Scientist: The target is a SiaC family regulatory phosphoprotein domain-containing protein from Eubacteriales: MDIQFRYEKSERYSDDRIEVYANKANIGTLSTMAVAPDQLCWSPDTMTYNVKFQFRNEETFMAVVEELKRYKNEHGYKYLTIWTYNEGYASKLDRDMLERAGFKNLPDEHPACMFLE

The starting design is a 71-residue minibinder: SIVDRIIAALKRVKDLKEAGDKARSRAAFDAAAKLMEKNNFPPQFVANVPYLGVSLENIREKLEEIKERQQ

Here is the predicted structure of the unmutated complex.
Amino acid sequence: MDIQFRYEKSERYSDDRIEVYANKANIGTLSTMAVAPDQLCWSPDTMTYNVKFQFRNEETFMAVVEELKRYKNEHGYKYLTIWTYNEGYASKLDRDMLERAGFKNLPDEHPACMFLE
Amino acid sequence: SIVDRIIAALKRVKDLKEAGDKARSRAAFDAAAKLMEKNNFPPQFVANVPYLGVSLENIREKLEEIKERQQ
Repeated sequence: MDIQFRYEKSERYSDDRIEVYANKANIGTLSTMAVAPDQLCWSPDTMTYNVKFQFRNEETFMAVVEELKRYKNEHGYKYLTIWTYNEGYASKLDRDMLERAGFKNLPDEHPACMFLE
Repeated sequence: SIVDRIIAALKRVKDLKEAGDKARSRAAFDAAAKLMEKNNFPPQFVANVPYLGVSLENIREKLEEIKERQQ
């Protein structure tokens, strides 16, 4: 299954809106925010990760994570942070998947905050 | 306004972390996250307030954009 991304520029808002496709069919959207000049942030919750139920799985989630890592590096962000606190939408997402993708908890930070440099 | 209430909650998290009060900072963090979720604001801002120099003014700007979009 090919997961593809299409970026939409907002002329009014500063966040990035990204359309997600599976085999060329639109399956939903996600949004990221630059919360500091060098830090990109995402939370897989219904406000910022909204894909069709049949695609709420590990394959789609990891494709999103890898695309956000690519986007972070392409645009020169030093840090990418992903929240796992909101269990209602990403409750099946766990630290193991993000750790395999290179994310870590930082000492003395909230355990739901996964960090990639 | 709701943005003002969120900013006050985030400032409390930041102040408690800077004071070294980890237990109260963690509780304030959870309360701010719940306030944001209850009002349909993405909670990732809570994580960034005590970390890497994110300014409350920058966060306020983003929250006002989100609020405007919801209206």

What is the site like?

Colleague: Target strands carry hydrophobic side chains such as Met33, Val35, Tyr79, Trp83 and Phe115. One nearby loop holds Arg12, Tyr13 and Ser14, and another holds Asp108, Glu109 and His110. All structures and outcomes here are computed, with no experimental confirmation.

Scientist: What does P42D/P43D do to the binder?

Colleague: It gives a predicted loss. Two rigid prolines at the entrance to helix 3 become acids, which may loosen that turn. Neither the start nor this variant has a reliable placement on the target, so contacts cannot explain it.

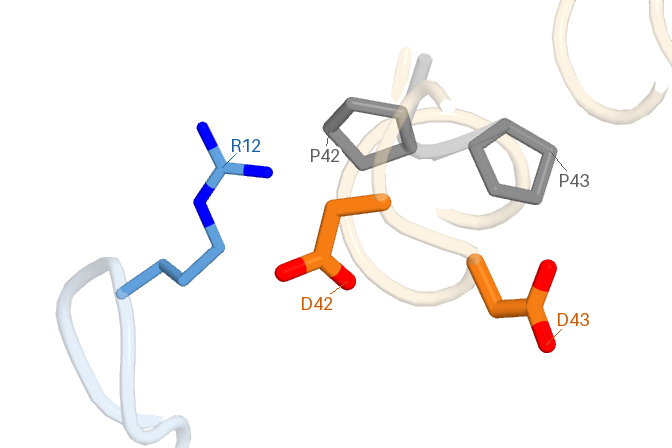
P42D/P43D near target Arg12, with the old binder laid onto the new pose; old side chains are gray, new ones orange and target residues blue. In every panel, a dashed line is a polar contact in that particular model; only those that persist from model to model count as bonds in the text.

Scientist: And F41M, in the loop before helix 3?

Colleague: The prediction is essentially unchanged. A flexible hydrophobic chain replaces an aromatic ring, and the placement remains uncertain.

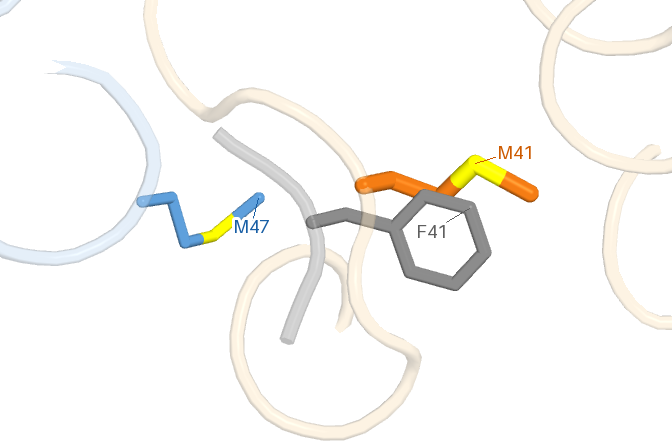
F41M with target Met47.

Scientist: What about Q44E/N48H in helix 3?

Colleague: That is expected to be a weaker binder. Two neutral amides become an acid and an imidazole ring, but without a dependable pose neither can be singled out.

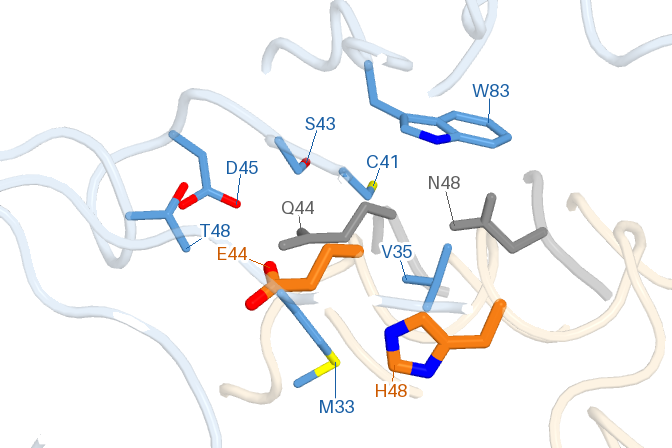
Q44E/N48H with target Val35, Cys41, Asp45 and Trp83.

Scientist: How does Y51H, at the end of that helix, fare?

Colleague: There is no real predicted change. The ring becomes smaller and the binder still has no settled position, so the start remains the running best.

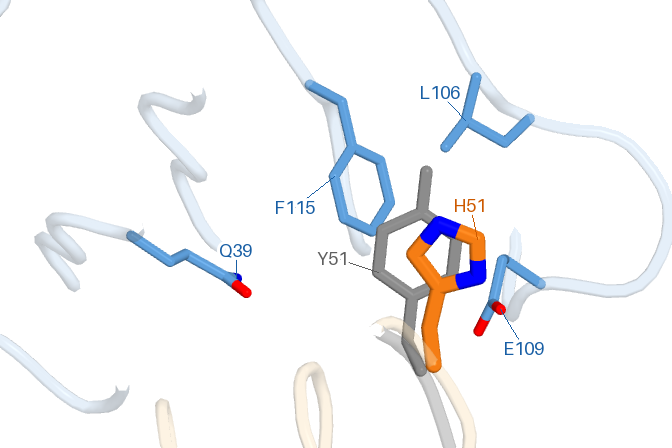
Y51H with target Gln39, Leu106, Glu109 and Phe115.

Scientist: What happens with E37Q in helix 2?

Colleague: A large predicted gain makes it the running best. The binder now takes a defined pose, although Gln37 itself makes no consistent contact. Removing a negative charge might ease the approach to a target with many acidic residues, but that is an inference.

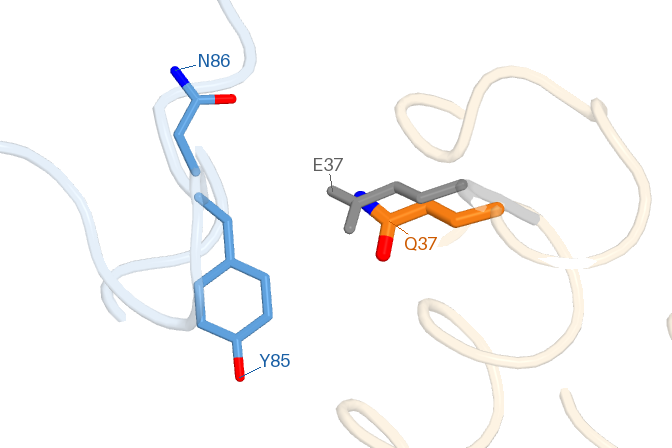
E37Q with target Tyr85 and Asn86.

Scientist: With Gln37 kept, what does R60K/K67L do in helix 4?

Colleague: The result is a predicted loss. Neither position holds the target before or after. Elsewhere, binder Phe29, Ala33 and Tyr51 lose contact with target Ala112, Trp83 and Pro107, respectively. New contacts, including a salt bridge from binder Lys17 to target Glu109, apparently do not compensate.

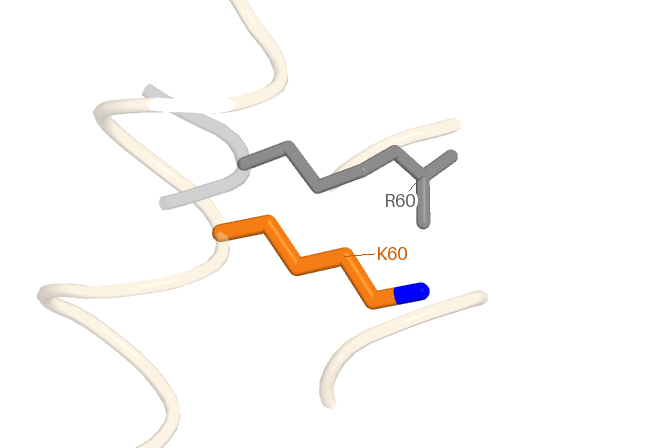
R60K, with no target residue close enough to be drawn.

Scientist: And P50A/L52F, where helix 3 runs into a loop?

Colleague: This is expected to be a much stronger binder and becomes the running best. Binder Leu52 lies against target Tyr79 and Phe115, with a backbone hydrogen bond to Gln39. Phe52 keeps all that and also reaches Thr81 and Leu106, suggesting that the ring fills this hydrophobic patch better.

Binder Lys17 also gains a salt bridge to target Asp108, while binder Phe45 and Ala47 settle against target Cys41 and Cys113. Ala50 stays off the interface, but replacing proline could relax the backbone, so the credit cannot be divided.

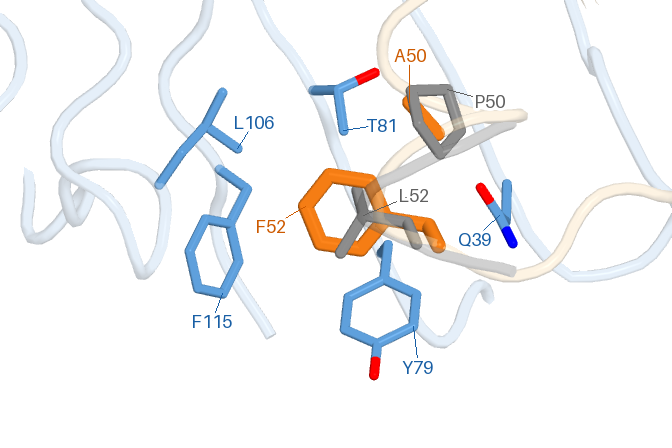
P50A/L52F with target Gln39, Tyr79, Thr81, Leu106 and Phe115.

Scientist: What does A47S/E65K do on that background?

Colleague: It brings a large predicted loss. In helix 3, Ala47 rests on target Cys113, whereas Ser47 only grazes it and its hydrophobic neighbors, perhaps a poor setting for a hydroxyl. In helix 4, Glu65 lies against target Tyr13 and hydrogen-bonds to the side chain and backbone of Ser14, all of which Lys65 gives up. Binder Phe45 also leaves target Cys41. Either edit could be responsible.

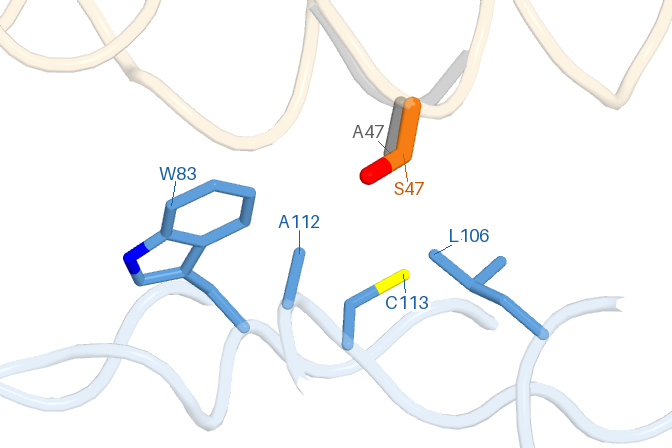
A47S with target Trp83, Leu106, Ala112 and Cys113.

Scientist: How about K17L/R26I, in helices 1 and 2?

Colleague: Predicted binding is weaker. Leu17 cannot form the salt bridge to target Asp108, and Ile26 still touches target His110 but lacks arginine's hydrogen bond. Binder Tyr51 loses its hold on Asp108 too. This acidic loop seems to prefer polar, positive partners.

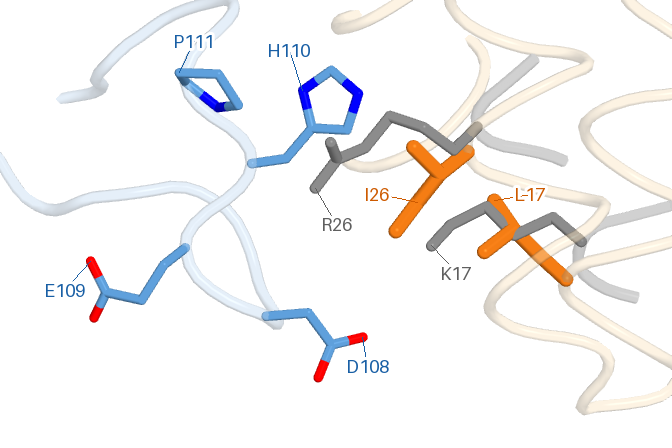
K17L/R26I with target Asp108, Glu109, His110 and Pro111.

Scientist: And the two aromatic edits F29Y/Y51H?

Colleague: The pair gives a predicted loss. In helix 2, Tyr29 retains phenylalanine's contacts with target Trp83 and His110 but loses Ala112. Binder Tyr51 runs along target Leu106, Pro107 and Asp108, hydrogen-bonding to the last, while the shorter histidine reaches only Leu106. The Lys17 salt bridge also disappears. Y51H's earlier neutrality says little here, since that design had no settled pose.

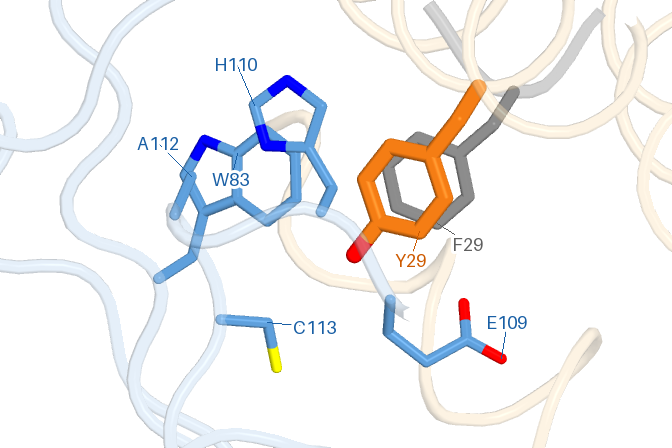
F29Y with target Trp83, His110 and Ala112.

Scientist: What comes of Q44R in helix 3?

Colleague: It is a predicted gain, and Arg44 joins the running best. Glutamine touches target Cys41 and Trp83, and arginine extends this to Trp42 and Ser43. No salt bridge appears, so the benefit plausibly comes from the longer chain covering more surface.

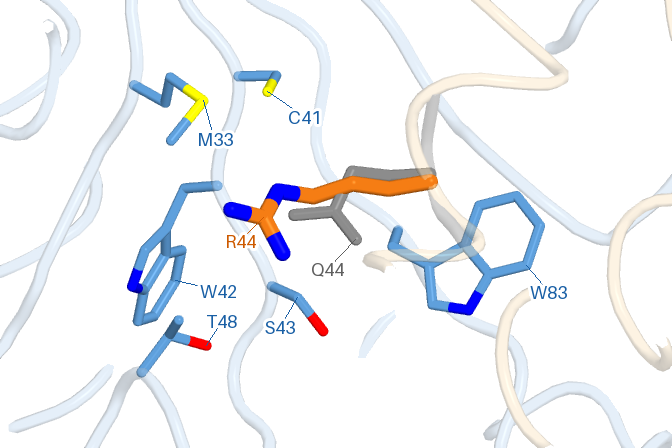
Q44R with target Cys41, Trp42, Ser43 and Trp83.

Scientist: What about E65S by itself?

Colleague: Expect a much weaker binder. Glu65 sits close to target Asp15, a like charge, yet removing its charge this way leaves the whole pose uncertain. Serine is probably too short to reproduce the contacts with target Tyr13 and Ser14.

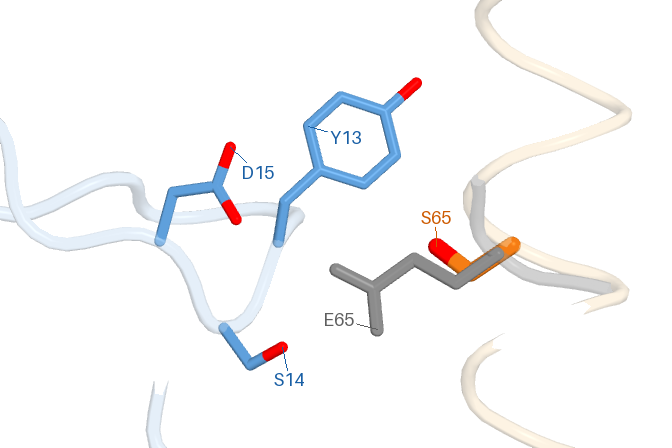
E65S laid onto the earlier design's pose, with target Tyr13, Ser14 and Asp15.

Scientist: And R26P?

Colleague: The predicted loss is large. Arg26 leans on target His110, which proline hardly reaches, and binder Asp30 loses its hydrogen bond to that histidine. Proline may also distort helix 2. New contacts from helix 4 to target Met33 and Ser14 do not offset this.

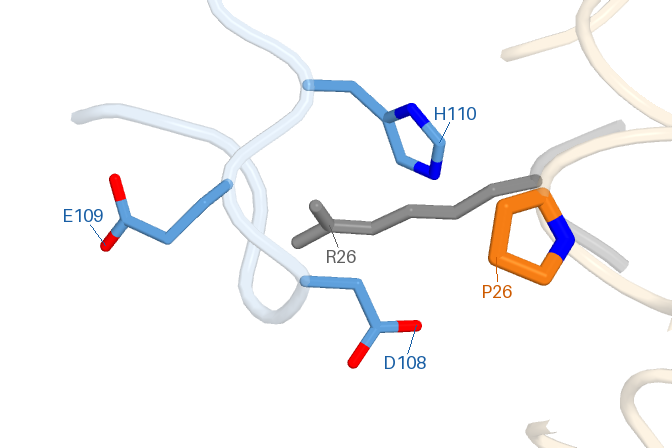
R26P with target Asp108, Glu109 and His110.

Scientist: What does F52G/E65L do?

Colleague: It is expected to bind far more weakly, with no reliable pose. Glycine removes the ring from the patch around target Tyr79 and Phe115, and leucine's side chain cannot hydrogen-bond to target Ser14. Their separate effects are unknown.

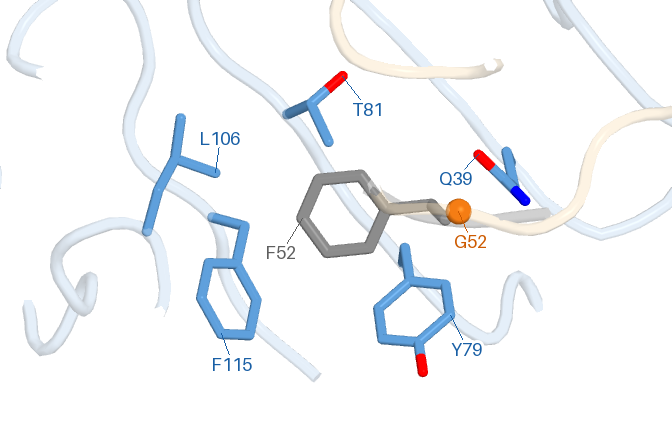
F52G laid onto the earlier design's pose, with target Gln39, Tyr79, Thr81, Leu106 and Phe115.

Scientist: How does K17S fare alone?

Colleague: It shows a large predicted loss. Short, neutral serine gives up the salt bridge to target Asp108, although binder Ala47 gains contact with target Leu106. As with leucine here, the missing positive charge is a likely cause.

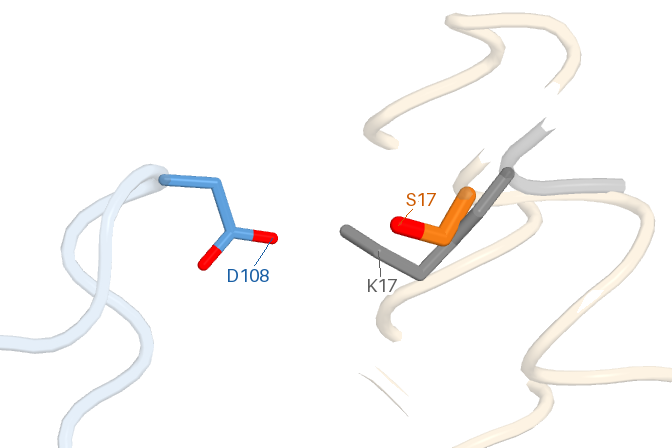
K17S with target Asp108.

Scientist: And F52W?

Colleague: Predicted binding falls sharply, and the placement becomes uncertain. Phenylalanine fits among target Tyr79, Thr81, Leu106 and Phe115 while its backbone bonds to Gln39. Tryptophan's larger ring system may not fit that arrangement.

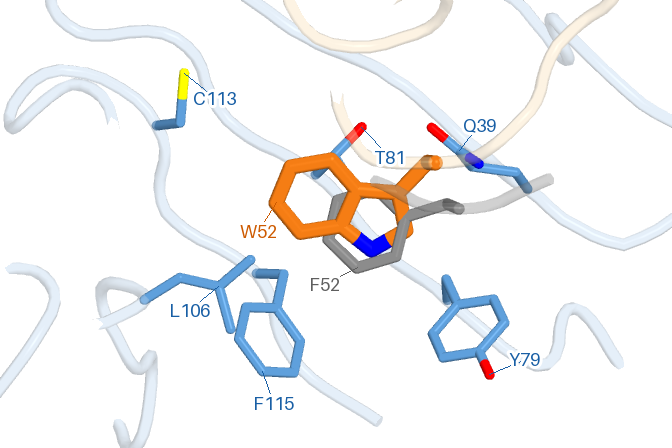
F52W with target Gln39, Tyr79, Thr81, Leu106 and Phe115.

Scientist: What about R26I/A33T, both in helix 2?

Colleague: Together they give a large predicted loss. Ile26 loses target His110, and position 33 shifts from target Trp83 to Tyr85. Binder Phe29 and Phe45 lose contacts, and Tyr51 loses its hydrogen bond to target Asp108, despite some new packing around helix 3. The two branched side chains may shift how the binder sits, though neither is isolated.

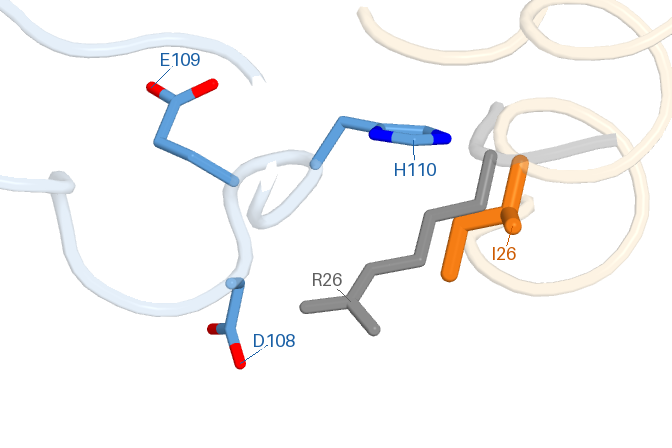
R26I with target Asp108, Glu109 and His110.

Scientist: And E65R?

Colleague: That is expected to be a far weaker binder, without a dependable pose. Arginine could in principle pair with target Asp15, but it replaces the carboxylate that accepts hydrogen bonds from Ser14. Every variant replacing Glu65 fares much worse, suggesting that those bonds outweigh the nearby repulsion.

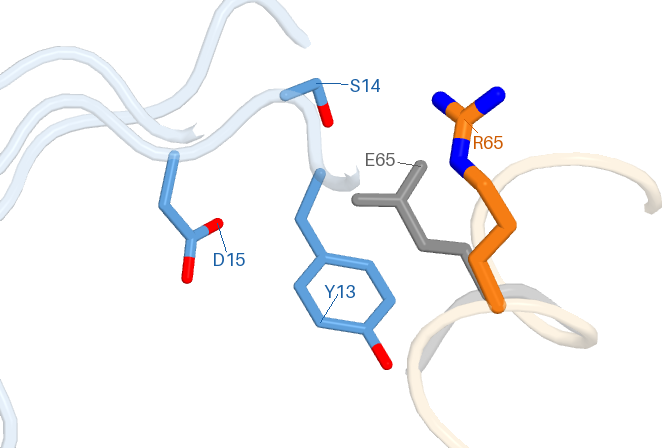
E65R laid onto the earlier design's pose, with target Tyr13, Ser14 and Asp15.

Scientist: Which design is best overall?

Colleague: The one carrying E37Q/Q44R/P50A/L52F, a large predicted gain over the start, with a confidently modelled interface: SIVDRIIAALKRVKDLKEAGDKARSRAAFDAAAKLMQKNNFPPRFVANVAYFGVSLENIREKLEEIKERQQ

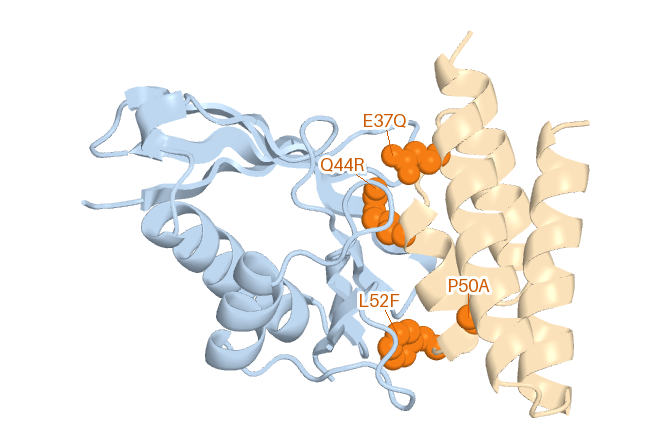
The final complex, with the target pale blue, the binder pale orange and side chains that differ from the start as orange spheres.

Scientist: So what does this target want from a binder?

Colleague: The predictions favor hydrophobic coverage of the strands, with polar anchors on either side. Binder Phe52 suits the patch around target Tyr79 and Phe115, and the long Arg44 spans target Cys41 to Ser43 and Trp83. Binder Phe29, Ala33, Phe45 and Ala47 add packing, and Asn48 hydrogen-bonds to target Gln39 and Thr81, though their individual worth is untested.

On one side, the favored arrangement has binder Lys17 and Tyr51 holding target Asp108, with Arg26 and Asp30 at His110. On the other, binder Glu65 bonds to target Ser14, while binder Glu68 and Arg69 form salt bridges with target Arg12 and Asp15. Neutral glutamine is preferred to glutamate at binder position 37.

The predictions argue against tryptophan at 52, proline at 26, removing the positive charge at 17, and replacing Glu65, even with a residue whose charge looks better matched to target Asp15.